The target is the thiamine biosynthesis protein ThiS from Muribaculaceae.

Target sequence: MNITINGKTYDMPEASTLQDALEAANVKPQGIATALNNHVVTADMRPKTVLTDGDRVVVITAFYGG

Starting minibinder sequence: SEEQARQIVAISVEIARETTPQAQVEFRVFAGTLVRRLEDLLRENRGNRALAAAIRSALRTVRARRRELGPPTAADLRAVLQ

Modelled complex:
Amino acid sequence: MNITINGKTYDMPEASTLQDALEAANVKPQGIATALNNHVVTADMRPKTVLTDGDRVVVITAFYGG
Amino acid sequence: SEEQARQIVAISVEIARETTPQAQVEFRVFAGTLVRRLEDLLRENRGNRALAAAIRSALRTVRARRRELGPPTAADLRAVLQ
């Protein structure tokens, strides 16, 4: 199935979770806020949130380079 | 892009409105980042009247909630950043 993270497309196995997608994209789980289809998913809910084809993920980082 | 800007706007409002304890912890840590991102987006999109209005509305919402919840505690910072 295909999902997007910050506008980039990733091909993920069926039944992948939000946590799985972030790992595949090499996104560290610390210091980020995430949303799935414009709905916030807190860190504790990421491994419990199953993705579907066409899902849109946005990642916001608290502290990034500089 | 305008699509990405609208996603940031929607997410900022959603984060500000969440009431669960974990969401409030995350908001206290991210509120400053959300304001900065929204301010940058406003500057970048001044020529788009509808988008600029949506950004300003989100800024009002995030700023009001930030005042209500206060700054992150040391425990909040550890929970989110480590």

All structures and outcomes described here are computed predictions, and none has been checked by experiment.

V80L appears detrimental to predicted binding. Position 80 lies in helix 4 of the binder, and with either valine or leucine its backbone forms a hydrogen bond to the backbone of target G31. Next door, binder L81 loses its contact with target F63. The longer side chain may shift this end of the helix, though the lost contact need not be the cause. The starting design remains the parent sequence, the best design so far, from which the next variant is made.

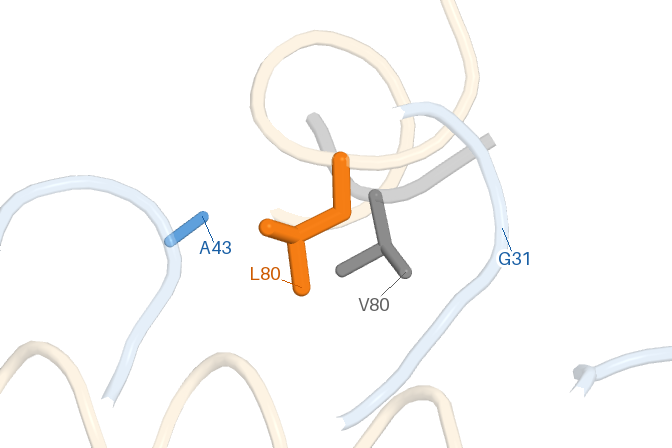
V80L near target G31 and A43, with the old side chain in gray, the new one in orange and target residues in blue. Here and below, any dashes link polar atoms that lie close in one sampled model; the text follows the consensus of the predictions, so the two can differ.

The computed outcome of Q22D is a less stable complex. Q22, in binder helix 2, rests against target T42. Aspartate keeps that contact but brings a negative charge close to target D44, so repulsion between the two carboxylates is a likely contributor. The edit is dropped.

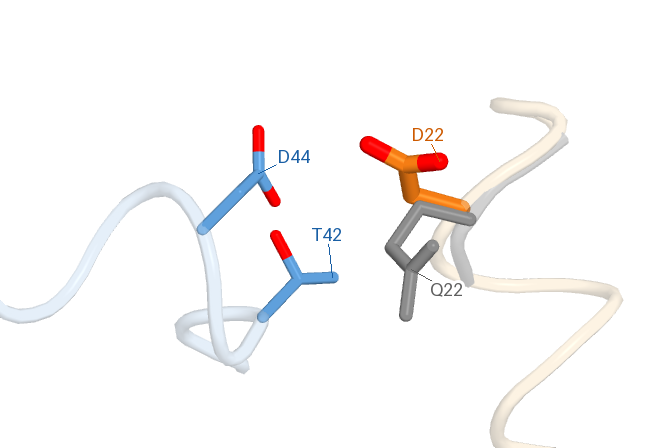
Q22D with target T42 and D44.

Per the model, Q22M combined with A23S probably impairs recognition of the target. Methionine lies against target T42 as glutamine does, and binder residue 23 only grazes T42 as either alanine or serine. These contacts do not explain the decline, and neither edit can be singled out. The parent sequence is unchanged.

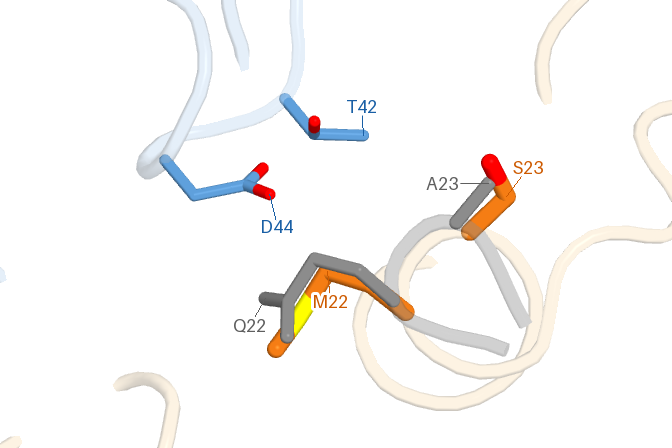
Q22M and A23S with target T42 and D44.

Taken on its own, V80S appears to disfavor binding in the model. Valine makes the backbone hydrogen bond to target G31, whereas the serine variant cannot be placed reliably on the target. Serine has the same backbone groups, so the side chain presumably matters indirectly, perhaps by holding helix 4 in position. With leucine also falling short, valine's compact hydrophobic shape seems to suit the site, and it stays.

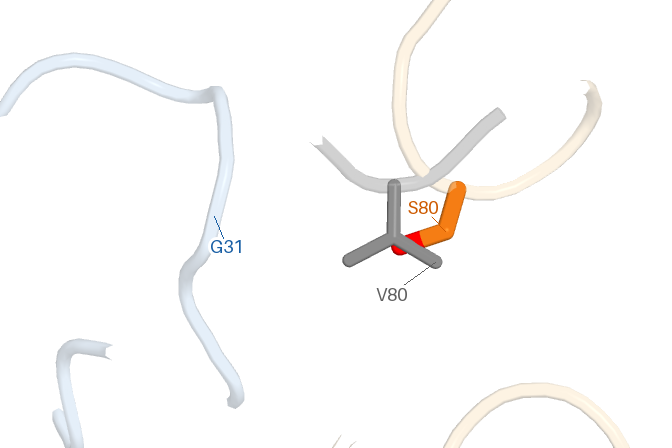
V80S beside target G31.

After Q82S, predicted binding of the target improves. This is the binder's last residue, in a loop beyond helix 4, and both glutamine and serine only brush target Q30. Binder L81 loses its contact with target F63, as it does with V80L, so that contact appears dispensable. Nothing in the contacts accounts for the gain. Q82S is carried into the parent sequence.

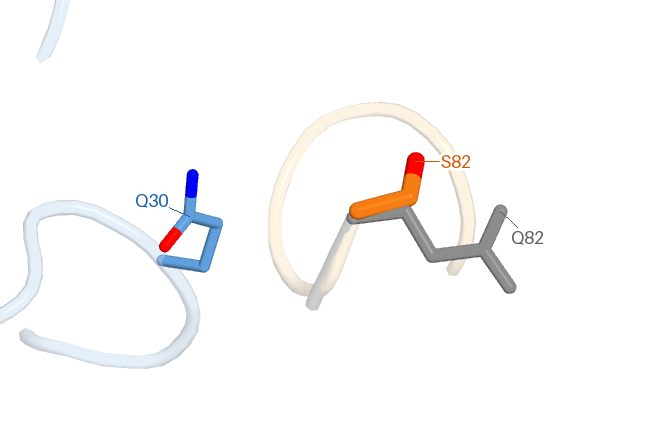
Q82S beside target Q30.

Under E14H, the binder's predicted affinity moves sharply downward. In the parent sequence, E14 extends from helix 1 to lie against target H39 and V40. The histidine variant has no dependable bound structure, so its contacts are unknown. One possibility is that a rigid ring fits poorly against this target loop, where a flexible glutamate can adapt. E14 is retained.

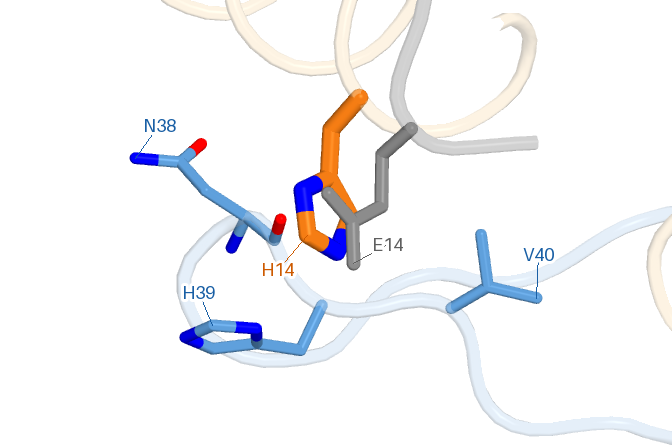
E14H with target N38, H39 and V40.

The pair E18D and V80A appears strongly detrimental to modelled binding. Binder E18, in the loop after helix 1, touches target V40, while binder V80 bonds through its backbone to target G31. Both edits shorten a side chain, and the model finds no trustworthy arrangement for the complex. Aspartate may lack the reach of glutamate, and alanine may give less support than valine, but the two effects cannot be separated. Neither edit is kept.

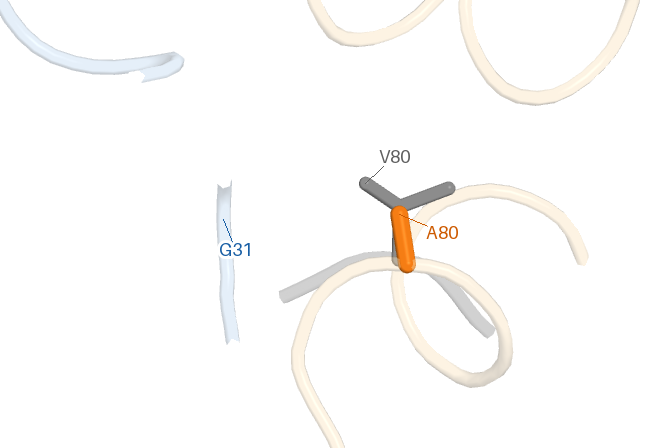
V80A beside target G31.

The predicted outcome of V29A is a greatly destabilized complex. V29, in binder helix 2, has no consistent contact with the target in the parent sequence, and the position of the alanine variant on the target is uncertain. The contacts therefore offer no explanation. Valine may support the binder's own packing or the edge of the interface, and it remains in place.

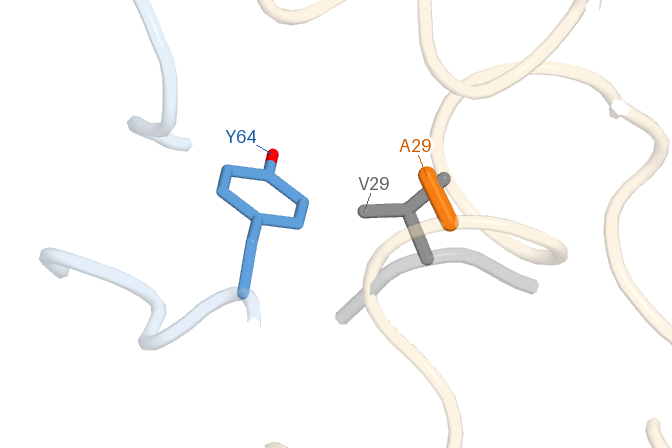
V29A with target Y64.

Per the model, E14Y together with E18D probably impairs recognition of the target severely. In the parent sequence both glutamates touch target V40, and E14 also meets target H39. The variant yields no reliable complex. Each edit echoes an earlier setback, a ring at position 14 or a shorter acid at position 18, so either or both could be responsible. Both are discarded.

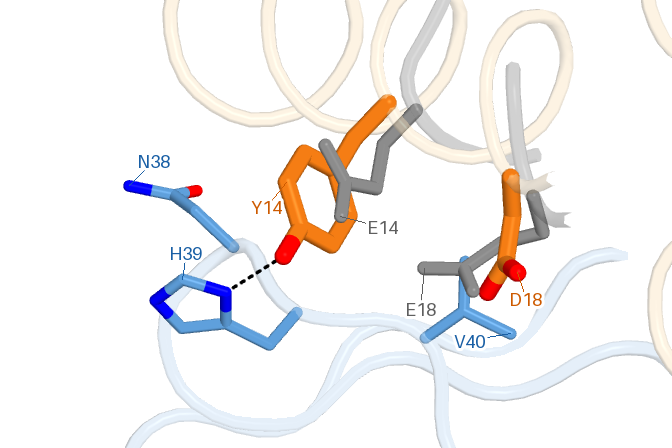
E14Y and E18D with target N38, H39 and V40.

Taken on its own, F30M appears to favor binding in the model. F30 projects from binder helix 2 onto target G31, I32, A33 and A62. Methionine keeps I32, A33 and A62, gives up G31 and reaches target I60. Its flexible, nonpolar chain may follow the hydrophobic surface of these target strands better than a flat ring does. F30M joins Q82S in the parent sequence.

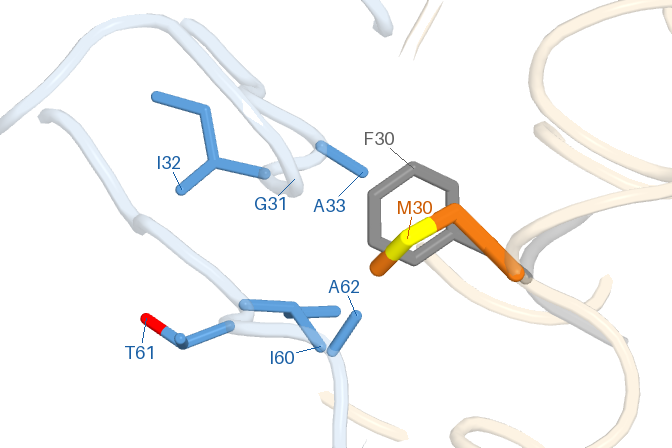
F30M among target G31, I32, A33, I60, T61 and A62.

After E14H is made in this updated parent sequence, predicted binding deteriorates steeply. Glutamate here contacts target V40, and the histidine variant again cannot be positioned with confidence. The same result with either phenylalanine or methionine at binder position 30 suggests a problem local to position 14. The edit is not adopted.

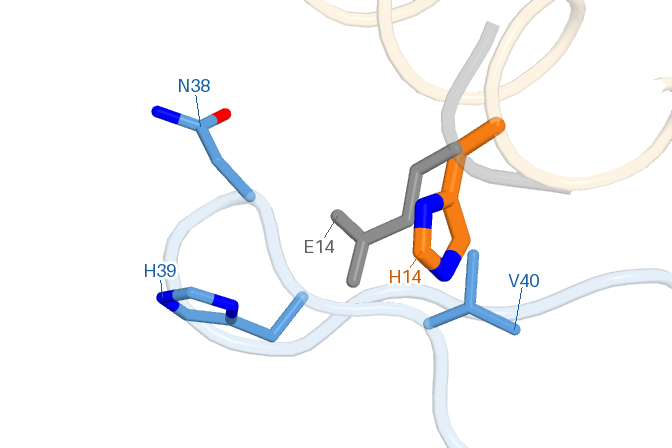
E14H shown against target N38, H39 and V40.

Under E14R and A23T, the computed affinity moves far downward. Arginine keeps the contact with target V40 and adds a hydrogen bond to target H39, while threonine, like alanine, only skims target T42. Elsewhere, binder Q4 gains a hydrogen bond to the backbone of target N6, and binder I11 reaches target I60. However, binder M30 exchanges target I60 and A62 for G31, and binder T33 loses its hydrogen bond to the backbone of target F63. The binder seems to shift so that helix 1 gains contacts at the expense of more valuable ones on helix 2. Neither edit can be assigned the loss alone, and the parent sequence stands.

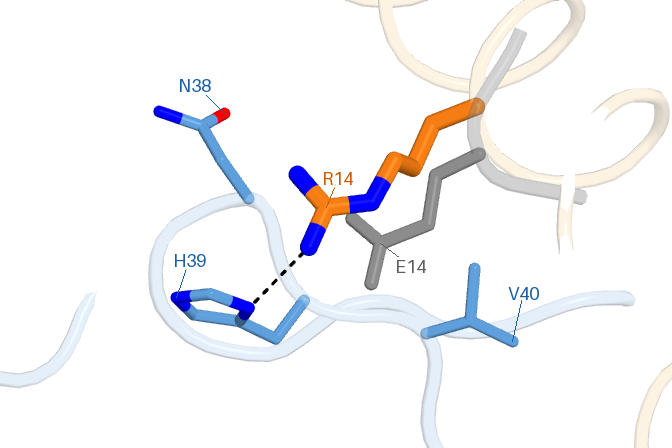
E14R with target N38, H39 and V40.

E26V with L34I appears highly detrimental to predicted binding. Both sites are in binder helix 2, where E26 lies against target T42 and hydrogen bonds to the backbone of target A43, and L34 touches target I60. The variant has no well-defined placement. Valine cannot replace a side-chain hydrogen bond, and both new residues branch close to the backbone, which tends to suit a helix less well. Either effect could contribute, and both edits are dropped.

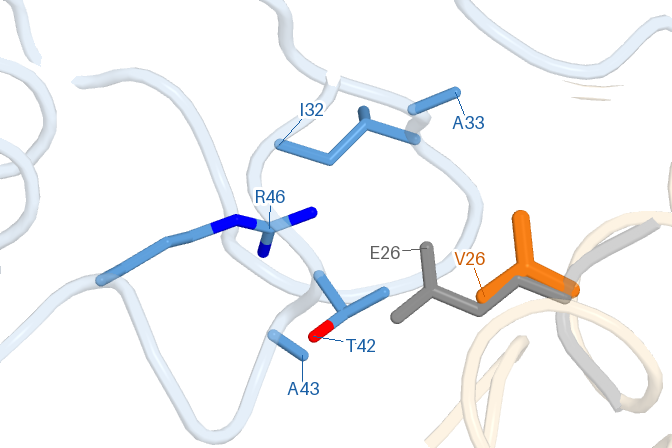
E26V, with the variant superimposed on the earlier design's pose, near target I32, A33, T42, A43 and R46.

The modelled outcome of Q22S is a much less stable complex. Serine still touches target T42, but farther along helix 2, binder T33 loses its hydrogen bond to the backbone of target F63, and binder R36 no longer rests on that residue. The short side chain may let the helix settle differently. Together with the aspartate and methionine variants, this suggests that position 22 prefers a side chain that is fairly long, polar and uncharged. Q22 stays.

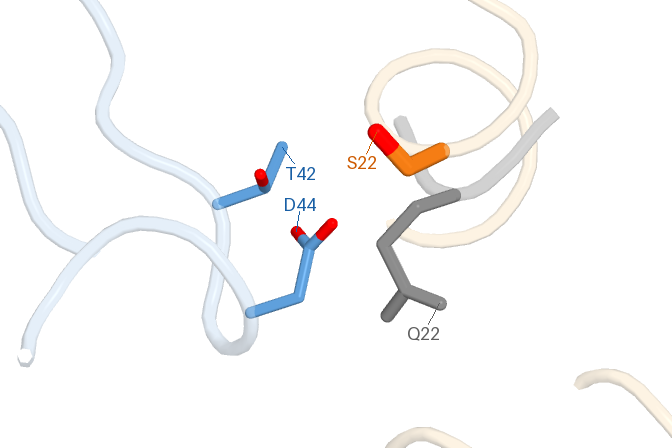
Q22S with target T42 and D44.

Per the model, Q7E combined with M30F probably impairs recognition of the target by a wide margin. Q7, in binder helix 1, only brushes target N38, R56 and V58, whereas glutamate forms a salt bridge with R56 and settles against V58. The restored phenylalanine retains methionine's partners and adds target G31 and T61. Yet binder T33 and R36 again lose their hold on target F63, which may outweigh these additions. The direction agrees with the earlier preference for methionine, although the share due to Q7E is unknown. Neither edit is carried forward.

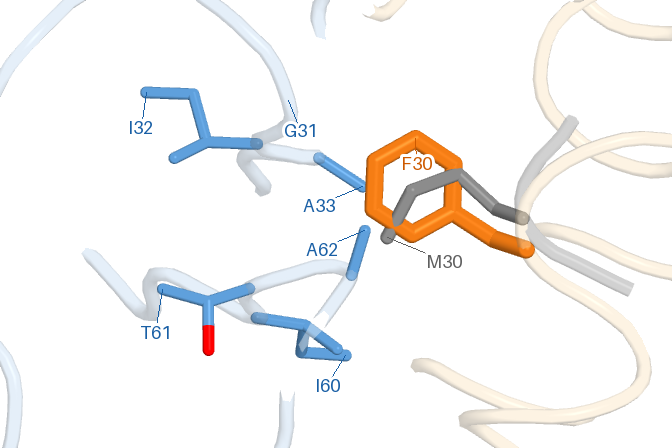
M30F among target G31, I32, A33, I60, T61 and A62.

Taken together, E14S and I15F appear to favor predicted binding strongly. In the parent sequence, both of these helix 1 residues lean on target V40. Serine makes only glancing contact with target N38, H39 and V40, while phenylalanine keeps V40 and extends to target A33. Binder A10 also comes to rest on target N38. Plausibly the ring covers more hydrophobic surface while the small serine lets the helix approach the target loop, but no variant isolates either edit. Both enter the parent sequence.

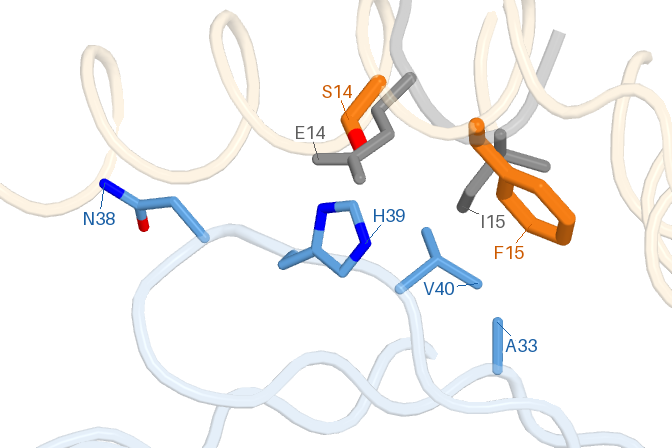
I15F and E14S with target A33, N38, H39 and V40.

After I8A, predicted binding of the target remains comparable. I8, in binder helix 1, touches target I60, whereas alanine has no lasting contact with the target. Binder S14 gains a hydrogen bond to the backbone of target V40, and binder V29 loses a backbone hydrogen bond to target Y64. These changes may offset one another, or the I8 contact may contribute little. With no clear gain, the parent sequence keeps I8.

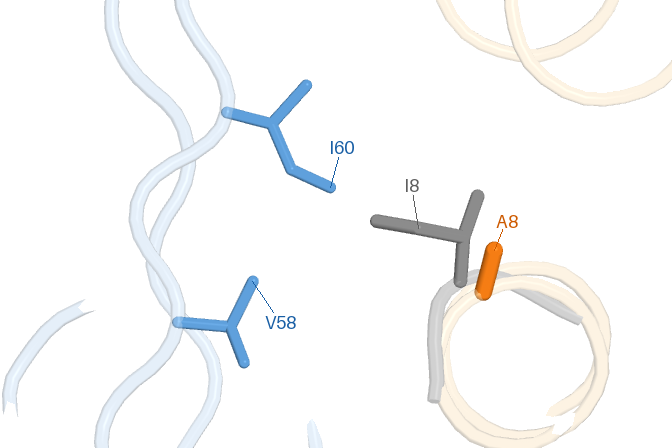
I8A with target V58 and I60.

The best design overall carries E14S, I15F, F30M and Q82S. It is predicted to bind far better than the starting design, and its interface is modelled with confidence.

Final sequence: SEEQARQIVAISVSFARETTPQAQVEFRVMAGTLVRRLEDLLRENRGNRALAAAIRSALRTVRARRRELGPPTAADLRAVLS

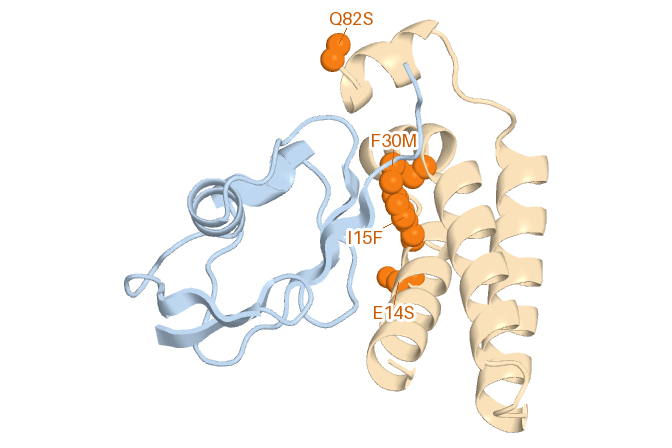
The whole final complex, with the target in pale blue, the binder in pale orange and the side chains that differ from the start as orange spheres.

Against ThiS, the predictions favor a binder that covers the target's strands with nonpolar side chains. A flexible methionine at binder position 30 spans target I32, A33, I60 and A62, and does better than phenylalanine. On helix 1, I11 covers target A35, N38 and V58, and an aromatic F15 paired with a small S14 suits the patch around target A33 and V40. Binder position 8 tolerates alanine.

Around this core, the favored designs keep a neutral Q22 against target T42 and an E26 that hydrogen bonds to the backbone of target A43. They also hold target F63 through a hydrogen bond from binder T33 and packing by binder R36. Valine is preferred at binder position 29, which meets target Y64 in the final design along with binder L77 and L81, and at position 80, whose backbone pairs with target G31. Serine is preferred to glutamine at the binder's last position, for no evident structural reason.

The predictions argue against histidine at binder position 14, and less certainly against other bulky residues there, which appear only alongside a second edit. They also disfavor a negative charge near target D44, shorter side chains at binder positions 22, 29 and 80, leucine at position 80, and new contacts that come at the cost of helix 2's hold on target F63.